Engineer: The target, a maleylpyruvate isomerase N-terminal domain-containing protein from Streptomyces, reads: MSPEGMVGLRATIDDVRMVLRSLSGDEWAAPSAATGWSVKYVATHMADLLSILMSAVRGELDTDLGIEWLNDVHATERADWTPDDVLEDFTRQSAEALSVFDTL

The starting minibinder reads: DFLRASDRLAEEVLREGYSPDGIDAWYAIKLIDFRALATDERAREIFRRRYREFLAMAEREGADAGEEGEELLR

Computed backbone of the complex, before any changes:
Amino acid sequence: MSPEGMVGLRATIDDVRMVLRSLSGDEWAAPSAATGWSVKYVATHMADLLSILMSAVRGELDTDLGIEWLNDVHATERADWTPDDVLEDFTRQSAEALSVFDTL
Amino acid sequence: DFLRASDRLAEEVLREGYSPDGIDAWYAIKLIDFRALATDERAREIFRRRYREFLAMAEREGADAGEEGEELLR
């Protein structure tokens, strides 16, 4: 499972990055398939979950905090990010997460 | 909602650490997030291809997609 899972995760991350690179500014602002959330917010959230994973890897995550609450805090902090900022963050966080999984 | 589902799964997996077993959960998490992102037919088609690959992998282990998993294919 895990070797196939790693291949699938990497391929999925690559596909997401490709889709995000193809979006226009209007498409970033458009509603996503998640009711009430923009495409930009969804992409911010994707990177945020990976950044939370990286905090846990570094021993910096407070396990008493709820993930939904933490995402809300981070979304507020990142509300003014441009689409380019969001894409760069996703690219960076996913590369770090994939590197961690490669060492398992 | 998709985002709440991915949050819930991430919270569950983070309690277990970063074992090889956790990689499959992160695969599922990213697929759920990808489904939320996939608003046009091209993006949905790309998502469906990856999700069917995930389901095939899970089926070899005796897992079932469930009602929520089948909804993602729509």

What is the site like?

Analyst: It is a mostly helical surface, with hydrophobic target residues such as L9, V19, V42, L50 and L53 flanked by acidic E4, D15 and E68. All structures and binding effects here are model predictions, not laboratory measurements.

Engineer: Take L3→Q + L14→F, in the binder's first helix. L3 lies against target A34, W37, Y41 and H45, and L14 against target L53.

Analyst: The variant ranks far worse, with no reliable binding arrangement. Glutamine may suit that aromatic patch poorly, or phenylalanine may crowd its neighbors.

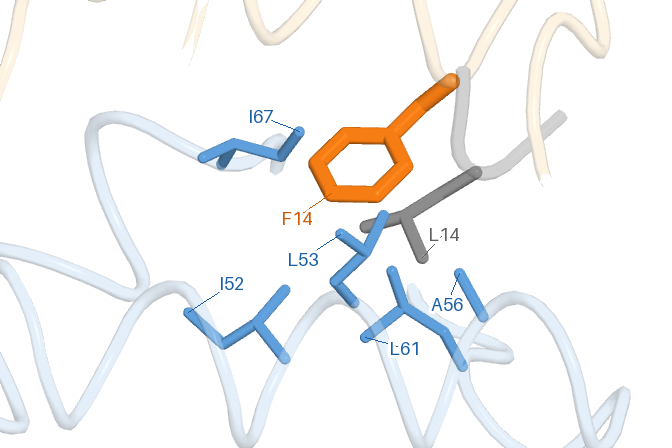
L14→F near target L53, A56 and L61, with the old side chain gray, the new one orange and target residues blue. The close-ups each come from a single predicted structure, whose polar contacts are dashed; the discussion ignores those that don't recur across predictions.

Engineer: What about P20→A + D24→R, in the second helix? P20's backbone hydrogen-bonds to target S2, and D24 touches target M1.

Analyst: The pair is predicted to be harmless. A20 only grazes target M1 and R24 finds no lasting partner, but binder E61 now bonds to target S2, perhaps compensating.

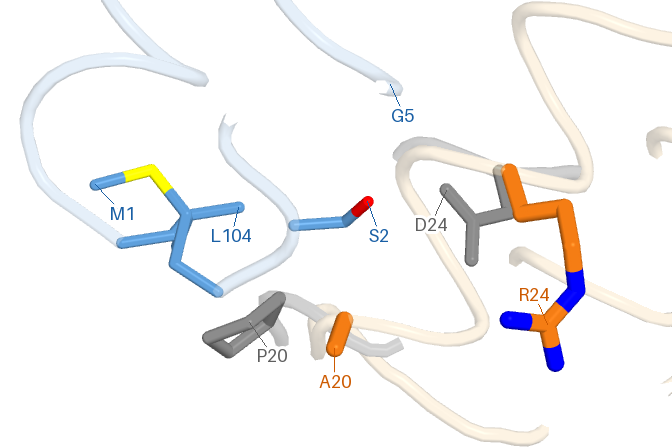
P20→A + D24→R beside target M1 and S2.

Engineer: And E11→N + D24→S + I29→V? These positions meet target I67, M1 and, faintly, L49.

Analyst: The predicted effect is strongly negative, and the binder's placement becomes uncertain. Since D24 was replaceable before, suspicion leans toward the other two mutations, without settling it.

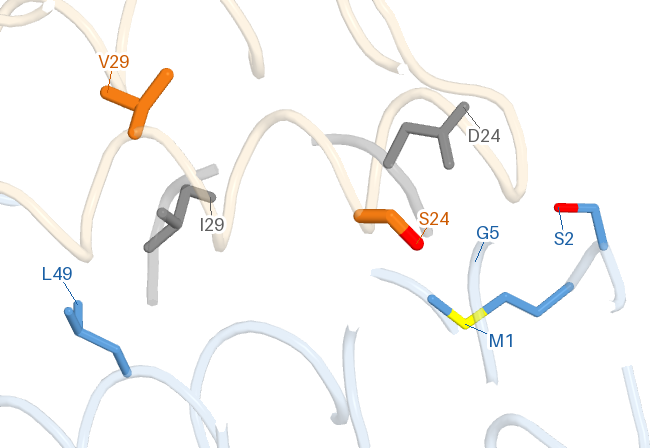
D24→S + I29→V with target M1, S2 and L49.

Engineer: How does I23→S + A36→V fare? I23 rests on target G5, M6 and F101. A36 touches target V42 and forms a backbone hydrogen bond with target A33.

Analyst: It ranks far worse, with no dependable complex. Serine gives up hydrophobic surface, while branched valine may not fit where the backbones come so close.

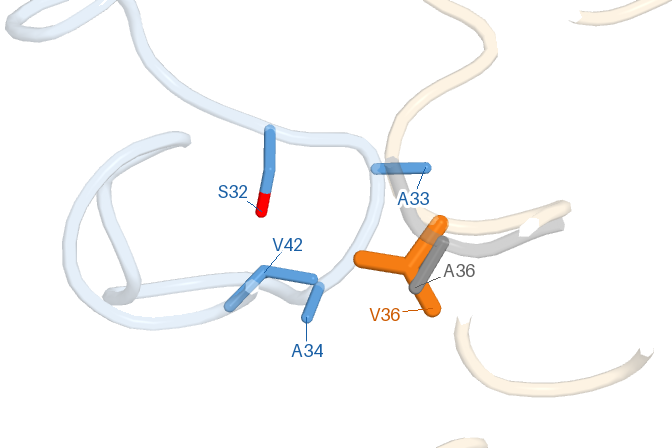
A36→V near target A33 and V42.

Engineer: Consider L14→V + K30→Q. L14 touches target L53, while K30 lies against target L9 and L50 and hydrogen-bonds to target M46's backbone.

Analyst: This is predicted to bind more tightly and replaces the starting design as the reference. V14 meets target A56 and L61, and binder V13 takes over target L53. Q30 keeps lysine's contacts without placing a charge among hydrophobic residues, a plausible benefit, though neither mutation is isolated.

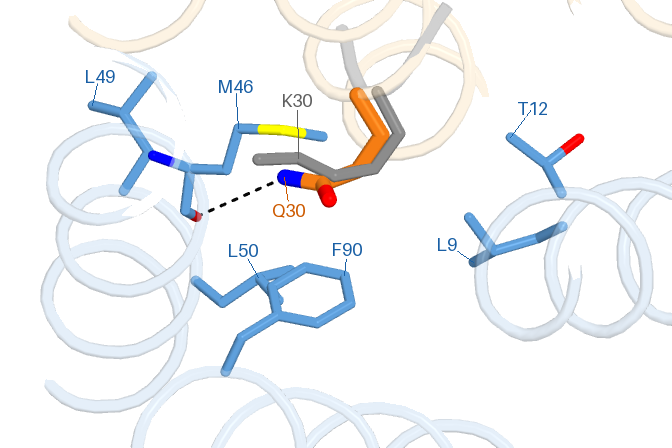
K30→Q among target L9, M46 and L50.

Engineer: What of I23→V + W26→M + E61→R? I23 now touches target M1 and F101, and W26 covers target L53, M54, V57 and F101. E61, in the third helix, brushes target S2.

Analyst: The ranking is about unchanged, so the reference stays. V23 and M26 both reach target F101, suggesting smaller hydrophobic residues can serve. R61 bonds to target S2 and forms a salt bridge with E4, for no net gain.

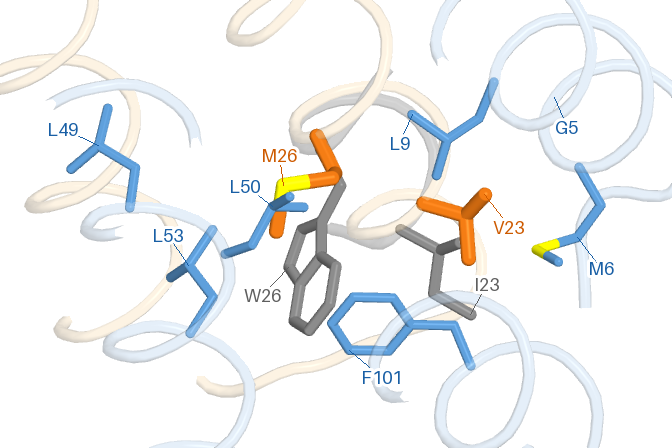
W26→M + I23→V with target M6, L50, L53 and F101.

Engineer: Suppose F2→W + I29→M + Q30→Y. F2 touches target A33 and A34, I29 touches target L49, and Q30 sits as just described.

Analyst: That ranks worse. The contacts persist, and Y30 adds target I13 and F90, although binder L3 loses target A34. The bulkier side chains may strain the fit, but the contacts give no clear explanation.

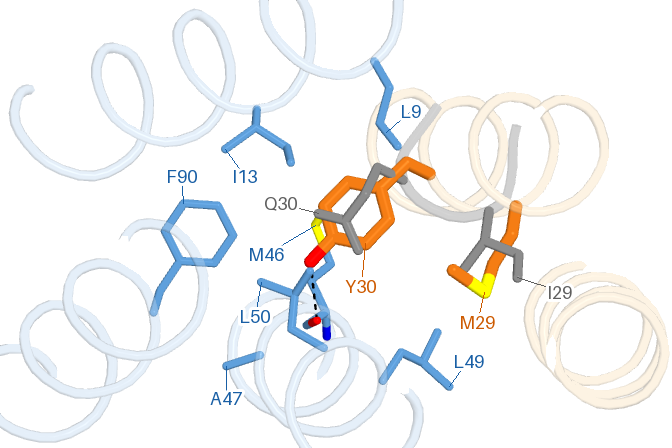
Q30→Y + I29→M near target I13, L49, L50 and F90.

Engineer: What happens with D7→E + I23→V + E61→R? D7 hydrogen-bonds to target H45 and N71 and touches I67 and E68. I23 meets target M1 and F101, and E61 skims target S2.

Analyst: The predicted effect is positive, and this becomes the reference. E7 keeps only the bond to target H45 and sits near like-charged E68. V23 grazes target M1, while binder R61 and D24 bond to target S2. Arginine may suit the region around acidic target E4, but the cause is unresolved.

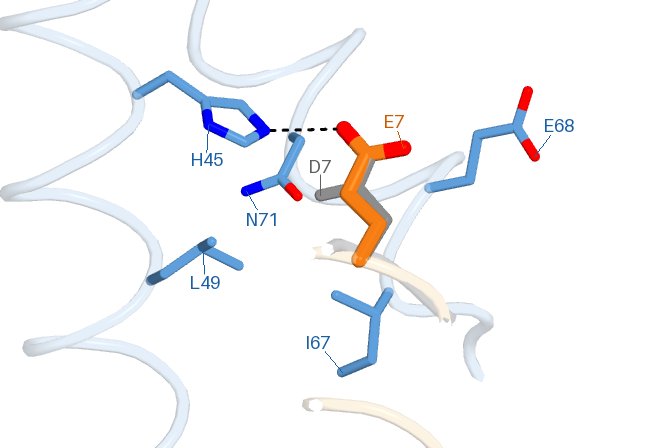
D7→E beside target H45, E68 and N71.

Engineer: Then A10→G + Y18→W + I29→V? A10 lightly meets target L49, L53 and I67. Y18, in a loop, lies on target A56 and V57, and I29 on target L49.

Analyst: It is predicted to bind more weakly. W18 reaches target V57, F101 and L104, and V29 keeps its contact, but G10 only skims target I67. Glycine may also destabilize the first helix.

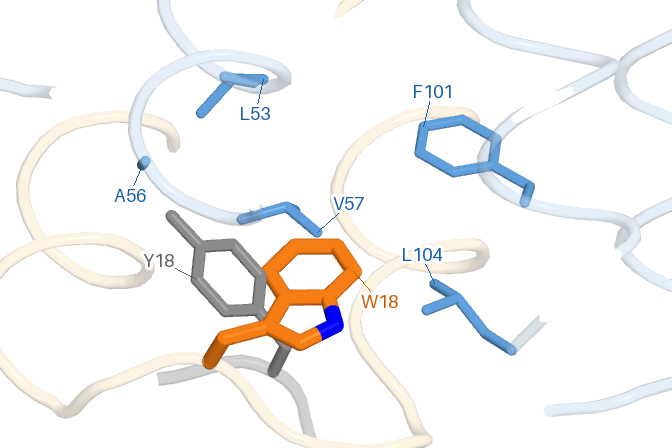
Y18→W near target V57, F101 and L104.

Engineer: How about D1→M + L3→M + L37→A? D1 has no regular partner. L3 contacts target W37, Y41, V42 and H45, and L37 contacts target L20, V39 and V42.

Analyst: The set is predicted to be very damaging. M1 stays free, M3 retains only target W37, and A37 only target V42. Thinning two hydrophobic clusters at once is the likely cause.

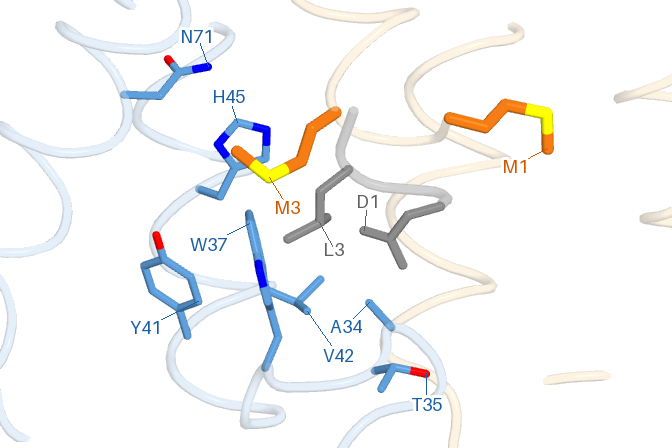
L3→M + D1→M near target W37, Y41 and H45.

Engineer: And E7→D + Y27→H + A43→T? E7 bonds to target H45, Y27 lies along target G5, G8 and L9, and A43 touches target V19.

Analyst: Together they are predicted to be tolerated, leaving the reference in place. D7 regains its bond to target N71, H27 bonds to target T12 and G8's backbone, and T43 keeps target V19. Lost contacts, including binder F34 with target T12, may offset the new bonds.

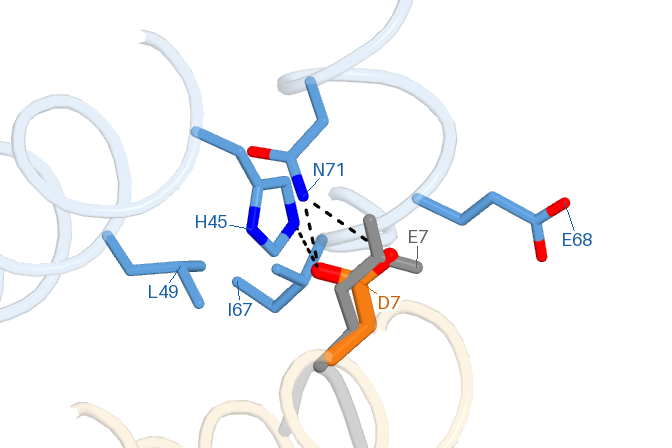
E7→D with target H45 and N71.

Engineer: Take E7→F + Y18→F + R61→Q. E7 and R61 hydrogen-bond to target H45 and S2 respectively, and Y18 touches target A56 and V57.

Analyst: The variant ranks worse. F7 still touches target H45 but cannot hydrogen-bond to it, F18 shifts to target L104, and Q61 only brushes target S2. Losing both bonds could account for the drop.

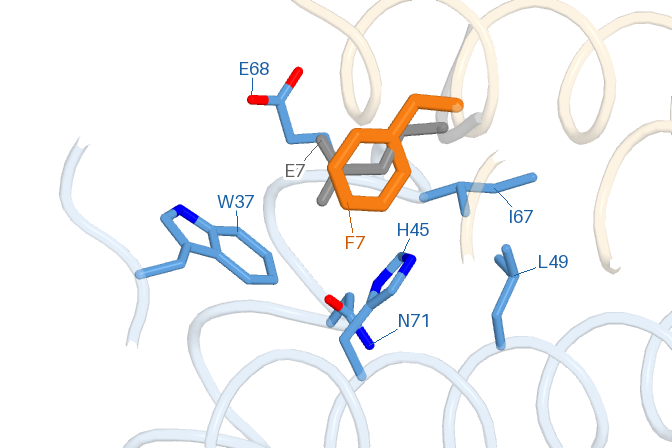
E7→F among target H45, E68 and N71.

Engineer: What about E7→D + Y18→L + I46→V? E7 and Y18 start from those same contacts, and I46 touches target D15.

Analyst: The predicted effect is neutral, and the reference stands. D7 bonds to target H45 and N71, L18 meets target V57, F101 and L104, and V46 keeps target D15. Either acid seems adequate at position 7.

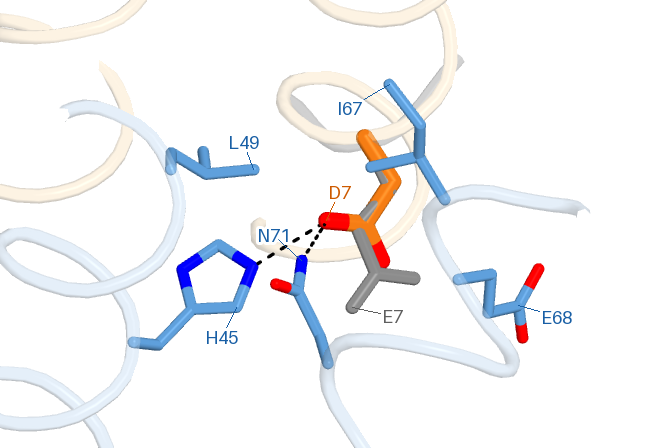
E7→D near target H45, E68 and N71.

Engineer: How does D1→V + F2→Y do? D1 is free of the target, while F2 rests on target A33 and A34.

Analyst: It is predicted to be harmful. Neither new residue holds a contact, and binder R50 loses some contact with target D15. Tyrosine's hydroxyl may suit the alanine patch poorly.

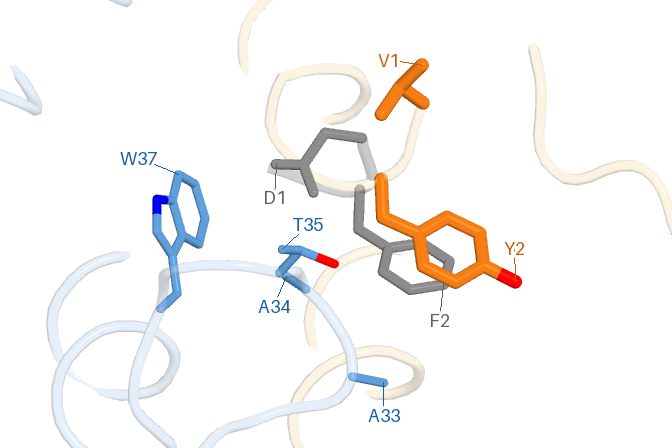
F2→Y + D1→V near target A33 and A34.

Engineer: And D1→E + Y27→N + L31→V? D1 has no partner, Y27 covers target G5, G8 and L9, and L31 touches target T12.

Analyst: This ranks worse. E1 stays free, N27 bonds to target G8 and T12 as histidine did, and V31 hardly reaches target T12. Shrinking both side chains may leave too little surface buried.

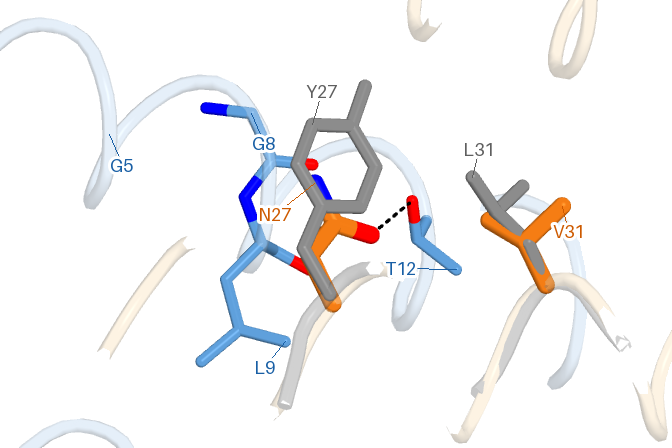
Y27→N + L31→V beside target G8, L9 and T12.

Engineer: What of D1→S + Y18→L + G22→A? Neither D1 nor G22 holds a target contact, and Y18 lies on target A56 and V57.

Analyst: The combination is predicted to be advantageous and becomes the reference. S1 brushes target W37, L18 meets target V57 and L104, and A22 grazes target F101. Y18→L appeared in a neutral variant, so alanine steadying the second helix, or removing D1's charge, may contribute.

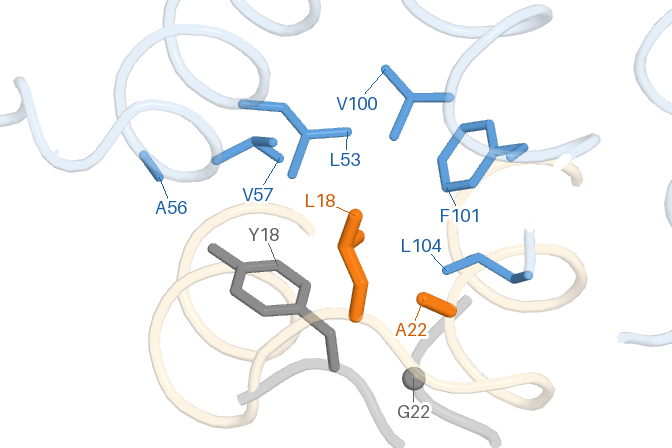
Y18→L + G22→A near target V57, F101 and L104.

Engineer: Which design is best overall?

Analyst: That one, carrying D1→S + D7→E + L14→V + Y18→L + G22→A + I23→V + K30→Q + E61→R. It ranks far better than the start, with a confidently predicted interface, and reads: SFLRASERLAEEVVREGLSPDAVDAWYAIQLIDFRALATDERAREIFRRRYREFLAMAERRGADAGEEGEELLR

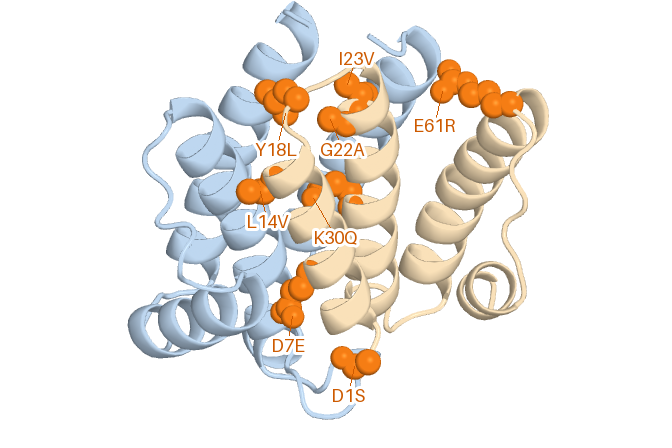
The final complex, with the target pale blue, the binder pale orange and side chains that differ from the start as orange spheres.

Engineer: So what does this target want from a binder?

Analyst: The predictions favor a hydrophobic face of well-fitted side chains. Binder L3 sits against target W37 and Y41, and L37 against target L20 and V42. Binder V14, L18, V23 and W26 cover the patch around target L53, V57 and F101. Binder F34, never varied, covers target V16 and V19.

They also favor a ring at binder position 27, neutral glutamine at 30, small alanine at 36, and an acid at 7 for target H45. Binder arginines 4, 50, 60 and 61 pair with target E68, D15 and E4, though only 61 was varied.

Because mutations came in groups, the cautions are inferences: avoid polar residues at 3 and 23, glycine at 10, shrinking 31 or 37, and bulkier aromatics at 2, 14, 18 or 30. Extra contacts alone do not ensure tighter predicted binding.